# A nanobody against a Sedimenticola hemerythrin domain

The target was a hemerythrin domain-containing protein from Sedimenticola, and the site was a largely helical surface mixing charged and hydrophobic side chains.

Target sequence: MQRNQYLRNLSSEHHQALALARDIKKACSTNEQQDALIKRVEAIFVAELLPHFDIEEQTILPALKRVGETSLVTKTLQDHAHLKKLAKSLAEPGSLVAFSSALKEHVRFEERTLFEVCQSVLTDDELATIDSLHRQSER

Starting nanobody sequence: QVQLQESGGGLVQPGGSLRLSCAASGSSIIDYDFGWYRQPPGKQREWVATIYDNGVAYYADSVKGRFAISRDNAKNTVYLQMNDLKPEDTAVYYCNAWLGDSRSWGQGTQVTVSS

In silico complex, binder last:
């Protein structure tokens, strides 16, 4: 069973985020130079994850709030805020591992709960609007 | 690859209860996430509930407060307790398991809520 066509691009970004989480975990376990890893993670966070969060917050979350899914909206915002906080302190001991774990768990939640709810409660027109705004945001 | 078999479906009156079971074989379920989905007559399959490997669960708004998903790792089984059943709950119910990017589906069990 495939993801709804209008959520596939956002789900593709989730797969990339999972690859990043795996790379961080592997790098931490093999004692690779962490200064370079930190700068790489910061760059990907700013270039890819922050825009991803912005689209979800501007499109998906308002749509879910309108249909009464306020608990899921709150959790998503809390996860985004937690990841933003961790991304500002990646040099602190344990922060890279915490970021990797939080990113992985957040993507699991979005794929296995949030996007399932989206497909269940949003109309095709609403989903198409989310996709259209996402495509516009990618320049 | 885990294999899934649902059971516990049947005919029930509105307001009644059923407990569905999803028995897994071929692998331990300890690291899997699970979902229940349903396909009402003439409609697309829709999500009902998700349970994560740590026991945290989420529900579709239409079943919140009436349905409870649970897991028993020792019995290699996931359950869906369905209370206060309504005619709109009539569907084939499917169990789904996730490990990493892999998904496995059961064959489904019919639930019919009819007066």
């Amino acid at each position: 069973m495939q993801r709804n066509q209008y959520l596939r691009n956002l789900s593709s970004e989730h797969h990339q985020a999972l690859a990043l989480a795996r790379d961080i975990k592997k790098a931490c376990s093999t004692n690779e130079q962490q200064d370079a890893l930190i700068k790489r993670v910061e760059a990907i966070f700013v270039a890819e994850l922050l825009p991803h969060f912005d689209i979800e917050e501007q499109t998906i979350l308002p749509a879910l709030k309108r249909v009464g899914e306020t608990s899921l909206v709150t959790k998503t915002l809390q996860d985004h805020a937690h990841l933003k906080k961790l991304a500002k302190s990646l040099a602190e001991p344990g922060s890279l591992v915490a970021f990797s774990s939080a990113l992985k768990e957040h993507v699991r939640f979005e794929e296995r709960t949030l996007f399932e709810v989206c497909q269940s409660v949003l109309t095709d027109d609403e989903l198409a609007t989310i996709d259209s705004l996402h495509r516009q945001s990618e320049r | 690859q885990v294999q899934l078999q649902e059971s516990g479906g049947g005919l029930v009156q509105p307001g009644g209860s059923l407990r569905l079971s999803c028995a897994a074989s071929g692998s331990s379920i300890i690291d899997y996430d699970f979902g229940w989905y349903r396909q009402p007559p003439g409609k697309q399959r829709e999500w009902v509930a998700t349970i994560y490997d740590n026991g945290v669960a989420y529900y579709a708004d239409s079943v919140k407060g009436r349905f409870a998903i649970s897991r028993d790792n020792a019995k290699n089984t996931v359950y869906l307790q369905m209370n206060d059943l309504k005619p709109e709950d009539t569907a084939v119910y499917y169990c789904n398991a996730w490990l990493g990017d892999s998904r496995s589906w059961g064959q489904g069990t019919q639930v019919t809520v009819s007066s």

Residues are numbered sequentially along each chain, not by an antibody scheme. Every structure and outcome here was computed rather than measured.

In the starting model, the nanobody's three CDR loops and part of its framework gathered around target Arg108, Phe109, Arg112, Thr113 and Glu116. Each candidate was built from the current lead and compared with it.

## CDR1 and CDR2 along the target's arginine-bearing helix

The first candidate changed binder tyrosine 58, which rested against target Phe109 and Thr113, to phenylalanine. The binder bearing it was predicted to perform like the starting design, which remained the current lead. The new ring lay against target Lys75 and Phe109, and binder Trp47 gained contacts while binder Tyr37 lost its hydrogen bond to target Glu116. Gains and losses may have cancelled.

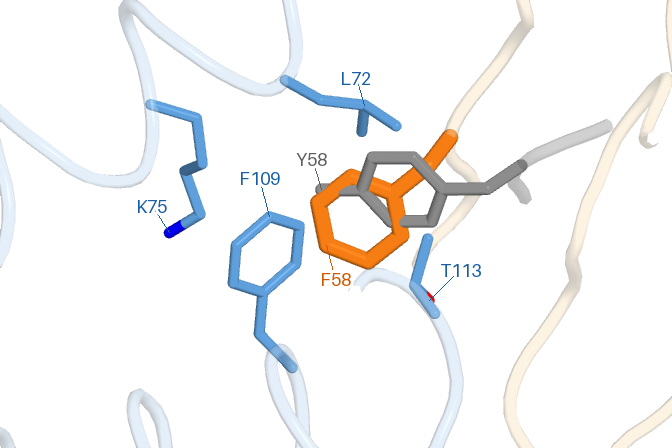
Binder tyrosine 58 (gray) to phenylalanine (orange), with target Leu72, Lys75, Phe109 and Thr113 in blue. In every panel, a dashed line is a polar contact in that particular model; the text follows the consensus of the predictions, so the two can differ.

Binder aspartate 33, salt-bridged to target Arg108 and Arg112, went to glycine. Once this substitution was made, the modelled interaction was severely undermined. No reliable binding pose emerged, suggesting that the carboxylate helped anchor CDR1 against these neighbouring positive charges.

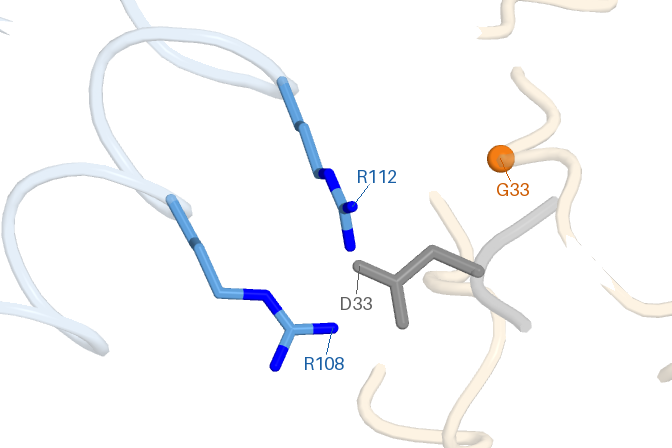
Binder aspartate 33 to glycine, with target Arg108 and Arg112.

Binder aspartate 53, also paired with target Arg108, was lengthened to glutamate. With this applied, predicted binding was maintained, and the current lead stood. The salt bridge persisted, so the flexible arginine apparently accommodated the extra methylene.

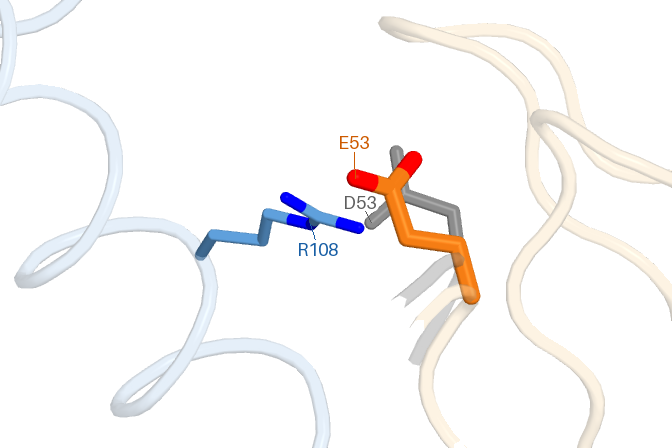
Binder aspartate 53 to glutamate, beside target Arg108.

Next came binder tyrosine 52 to arginine. The tyrosine lay against target Arg108, Phe109 and Arg112, hydrogen bonding to Thr113 and the Arg108 backbone. The binder bearing arginine was predicted to fall far short of the current lead. It could not be placed with confidence, plausibly because a well-seated ring had given way to a positive charge among target arginines.

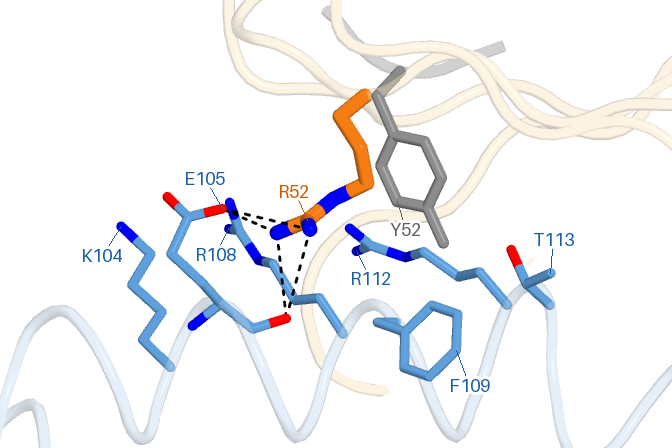
Binder tyrosine 52 to arginine, with target residues including Arg108, Phe109, Arg112 and Thr113.

Binder threonine 50, hydrogen bonded to the backbone of target Arg112, went to lysine. Once lysine was in place, the computed interaction was greatly weakened. There was no dependable pose, and I suspect a long, cationic side chain was hard to accommodate so near Arg112.

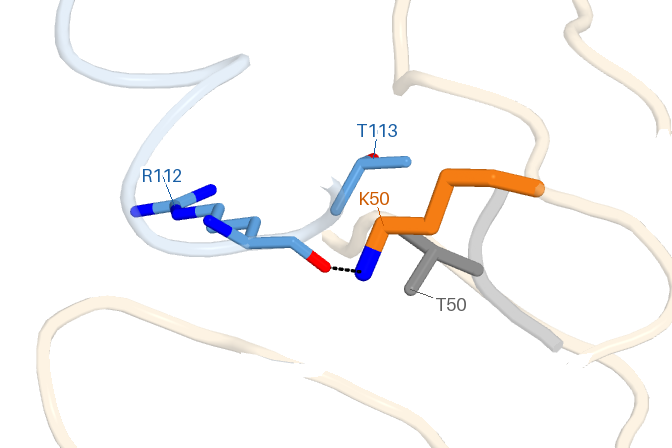
Binder threonine 50 to lysine, with target Arg112 and Thr113.

Another candidate combined binder threonine 50 to serine with tyrosine 58 to glycine, at positions that met the target's Arg112 backbone and its Phe109 and Thr113, respectively. With both applied, predicted binding was sharply reduced. The arrangement of the complex became uncertain. Losing the aromatic ring seems the likelier cause, since serine retains a hydroxyl, but neither substitution was tried alone.

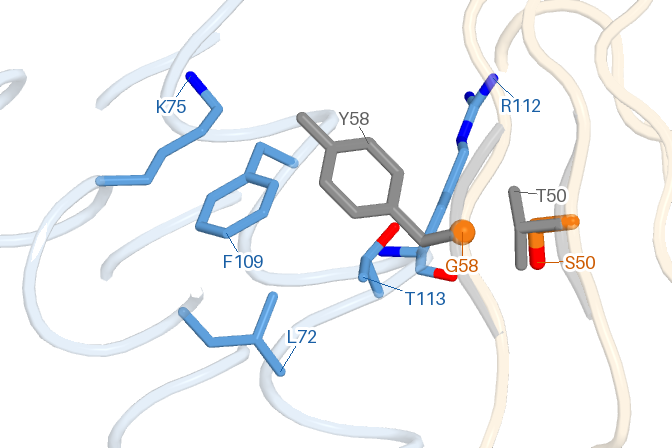
Binder tyrosine 58 to glycine and threonine 50 to serine, laid onto the earlier design's pose, with target Leu72, Lys75, Phe109, Arg112 and Thr113.

Binder aspartate 53, the salt-bridge partner of target Arg108, was then changed to threonine. This binder outperformed the current lead in the prediction and took its place. Thr53 hydrogen bonded to Arg108, suggesting that a neutral polar partner sufficed here, although that contact alone does not explain the gain.

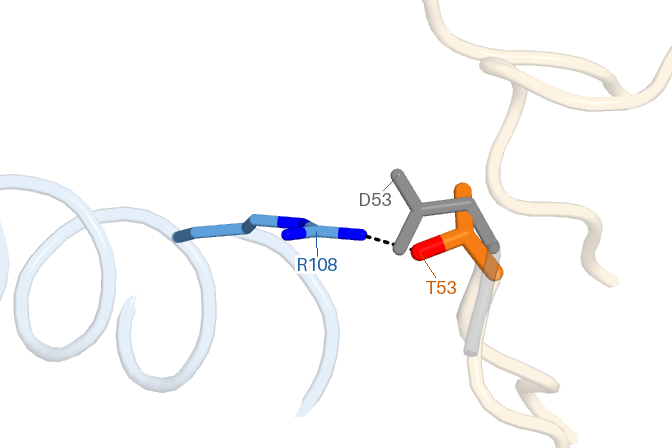
Binder aspartate 53 to threonine, beside target Arg108.

## CDR3 and the aromatic face of CDR2

Binder leucine 99, which had no persistent contact with the target, went to valine. Once this was done, the modelled interaction was strengthened, and the candidate became the current lead. Val99 made no lasting contact either, so any explanation is speculative; a beta-branched residue might have steadied binder Trp98 and Gly100 against target Arg112.

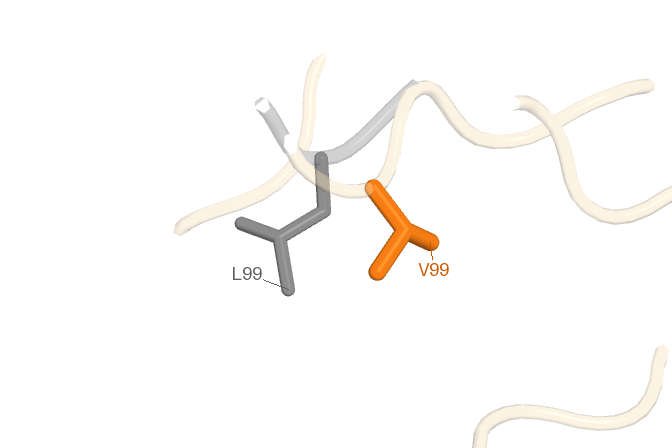
Binder leucine 99 to valine, with no target residue near enough to draw.

Binder tyrosine 52 to phenylalanine came together with aspartate 101 to glutamate. The tyrosine now leaned on target Arg108 and Arg112 and hydrogen bonded to Thr113, while the aspartate grazed target His15 and Leu18. With the pair applied, expected binding dropped steeply. Phe52 still lay against the arginines and reached Phe109, but its bond to Thr113 was gone; Glu101 stayed peripheral, and framework packing against target Glu116 was lost. The missing hydroxyl is a reasonable suspect, though its effect was not isolated.

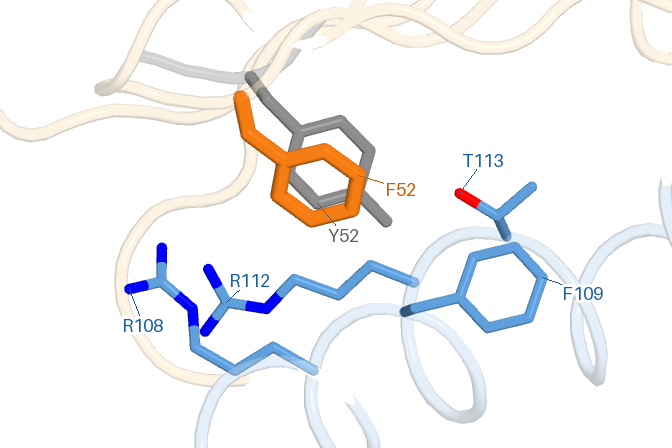
Binder tyrosine 52 to phenylalanine, with target Arg108, Phe109, Arg112 and Thr113.

Binder tyrosine 58, by now touching target Leu72 as well as Phe109 and Thr113, again went to phenylalanine. The resulting binder was predicted to underperform the current lead. The ring kept the same neighbours, but binder Lys64 lost a salt bridge to target Glu69, so the cost may have been indirect.

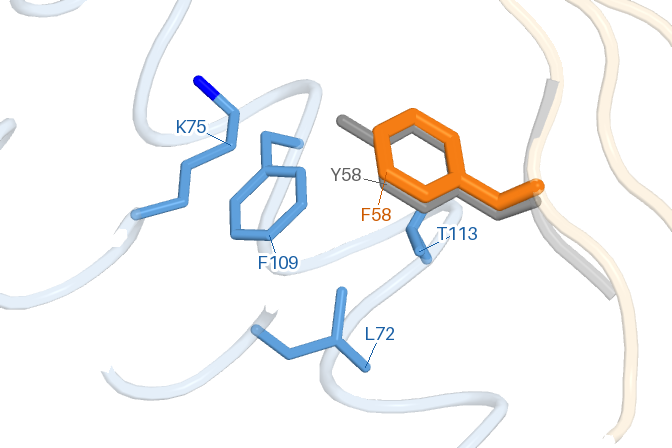
Binder tyrosine 58 to phenylalanine, among target Leu72, Lys75, Phe109 and Thr113.

Binder threonine 50, which touched target Arg112 and hydrogen bonded to its backbone, went to isoleucine. Once isoleucine was introduced, the computed interaction was strengthened, giving a new current lead. Ile50 gave up the hydrogen bond but stayed against Arg112. Nonpolar bulk probably suited the arginine's aliphatic stem, without the charge that lysine had brought.

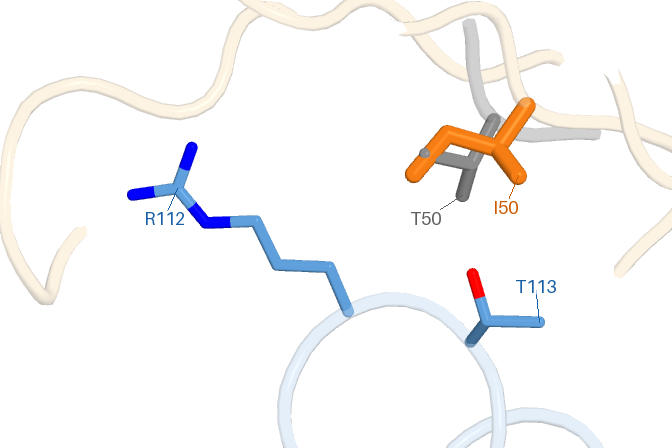
Binder threonine 50 to isoleucine, with target Arg112 and Thr113.

## The loops and the rim of the site

Binder serine 28 to aspartate was paired with tyrosine 58 to phenylalanine. The serine had no regular target partner, while the tyrosine sat against target Leu72, Phe109 and Thr113. With these applied, predicted binding was reduced. Asp28 found no partner either, Phe58 exchanged Leu72 and Thr113 for Lys75, and binder Lys64 traded its salt bridge with target Glu69 for a hydrogen bond to Ser71. That shift may have been costly, but neither substitution can be singled out.

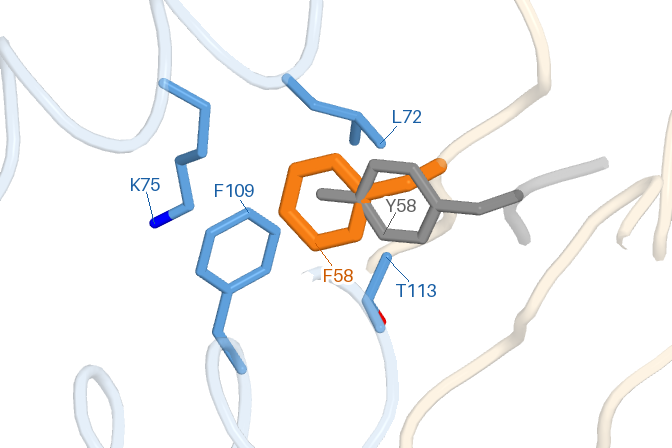
Binder tyrosine 58 to phenylalanine, shown with target Leu72, Lys75, Phe109 and Thr113.

Binder threonine 53, hydrogen bonded to target Arg108, went to isoleucine. The binder carrying it underperformed the current lead in the model. Ile53 made no consistent target contact. As aspartate, glutamate and threonine had all engaged Arg108, the position seemed to favor an oxygen that could accept a hydrogen bond.

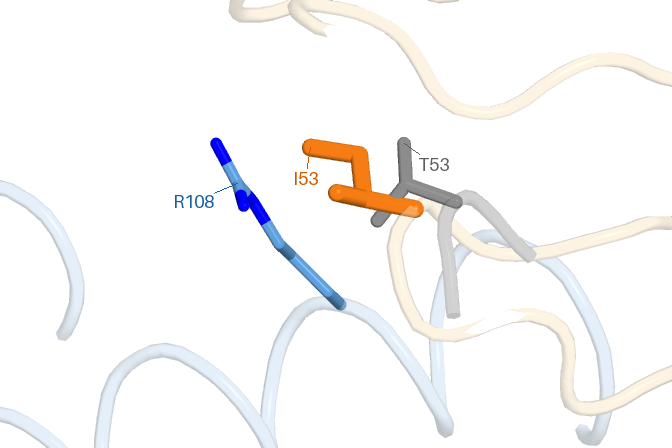
Binder threonine 53 to isoleucine, beside target Arg108.

Binder asparagine 54 to serine was combined with arginine 103 to alanine. The asparagine had no stable target contact; the arginine formed a salt bridge with target Glu116 but also lay near the like charge of target Arg3. Once both were replaced, the predicted interaction was badly undermined. No trustworthy pose remained, perhaps because the Glu116 bridge had been removed, though the serine may have contributed.

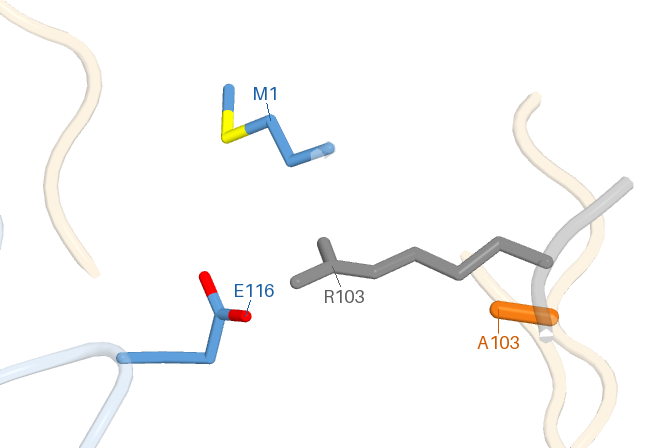
Binder arginine 103 to alanine, with target Met1 and Glu116.

Binder tyrosine 58 to phenylalanine was then coupled with arginine 103 to lysine, altering the ring on target Leu72, Phe109 and Thr113 and the partner of target Glu116. With both applied, modelled binding was enhanced, and this candidate became the current lead. Phe58 kept those neighbours and added target Lys75, while Lys103 held the Glu116 bridge without approaching target Arg3. Framework contacts also shifted, with binder Asp61 and Lys64 hydrogen bonding to target Glu69 and Ser71, respectively. Relief of charge repulsion is an attractive explanation, since Phe58 had not helped before, but lysine was never tested alone.

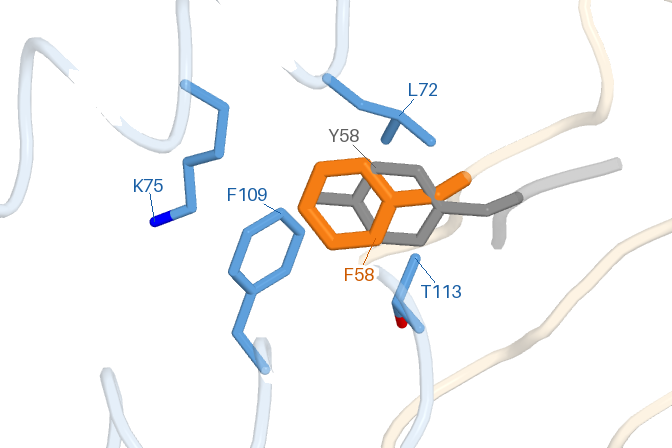
Binder tyrosine 58 to phenylalanine, alongside target Leu72, Lys75, Phe109 and Thr113.

Binder aspartate 101, which only brushed target His15, went to asparagine. This binder was predicted to perform like the current lead, and the substitution was not kept. Asn101 made the same glancing contact, so the charge probably mattered little.

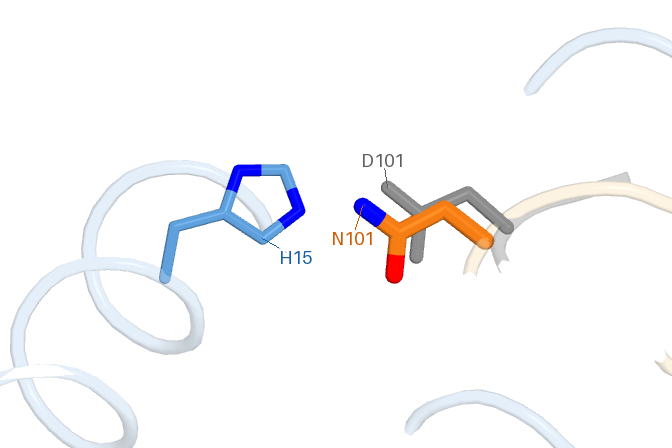
Binder aspartate 101 to asparagine, near target His15.

## The interface as a whole

The best design carried threonine 50 to isoleucine, aspartate 53 to threonine, tyrosine 58 to phenylalanine, leucine 99 to valine and arginine 103 to lysine. Its interface was confidently modelled, and it was predicted to bind far better than the starting nanobody.

Final sequence: QVQLQESGGGLVQPGGSLRLSCAASGSSIIDYDFGWYRQPPGKQREWVAIIYTNGVAFYADSVKGRFAISRDNAKNTVYLQMNDLKPEDTAVYYCNAWVGDSKSWGQGTQVTVSS

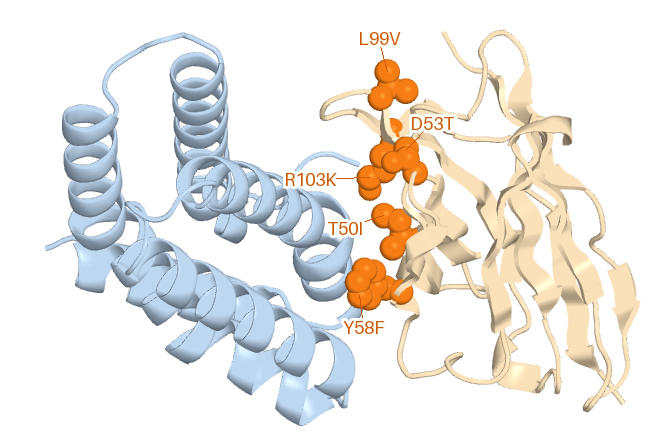
The whole final complex, with the target pale blue, the binder pale orange and side chains that differ from the start as orange spheres.

The predictions favored a binder built around target Arg108 and Arg112. On the binder, that meant a carboxylate at 33 to bridge them, a tyrosine at 52 whose hydroxyl could reach target Thr113, a small polar threonine at 53 and a nonpolar isoleucine at 50. Binder Trp98 and the Gly100 backbone also met target Arg112, and valine was preferred between them for reasons the contacts left open.

To either side, the models favored an aromatic ring at binder position 58 over target Leu72 and Phe109, and a positive charge at binder position 103 for target Glu116. Phenylalanine at 58 came out ahead only in company with lysine at 103. They argued against positive charge at binder positions 50 and 52, glycine at 33 and isoleucine at 53. Less certainly, because the evidence came from paired substitutions, they also argued against stripping the hydroxyl from 52, the ring from 58 or the charge from 103.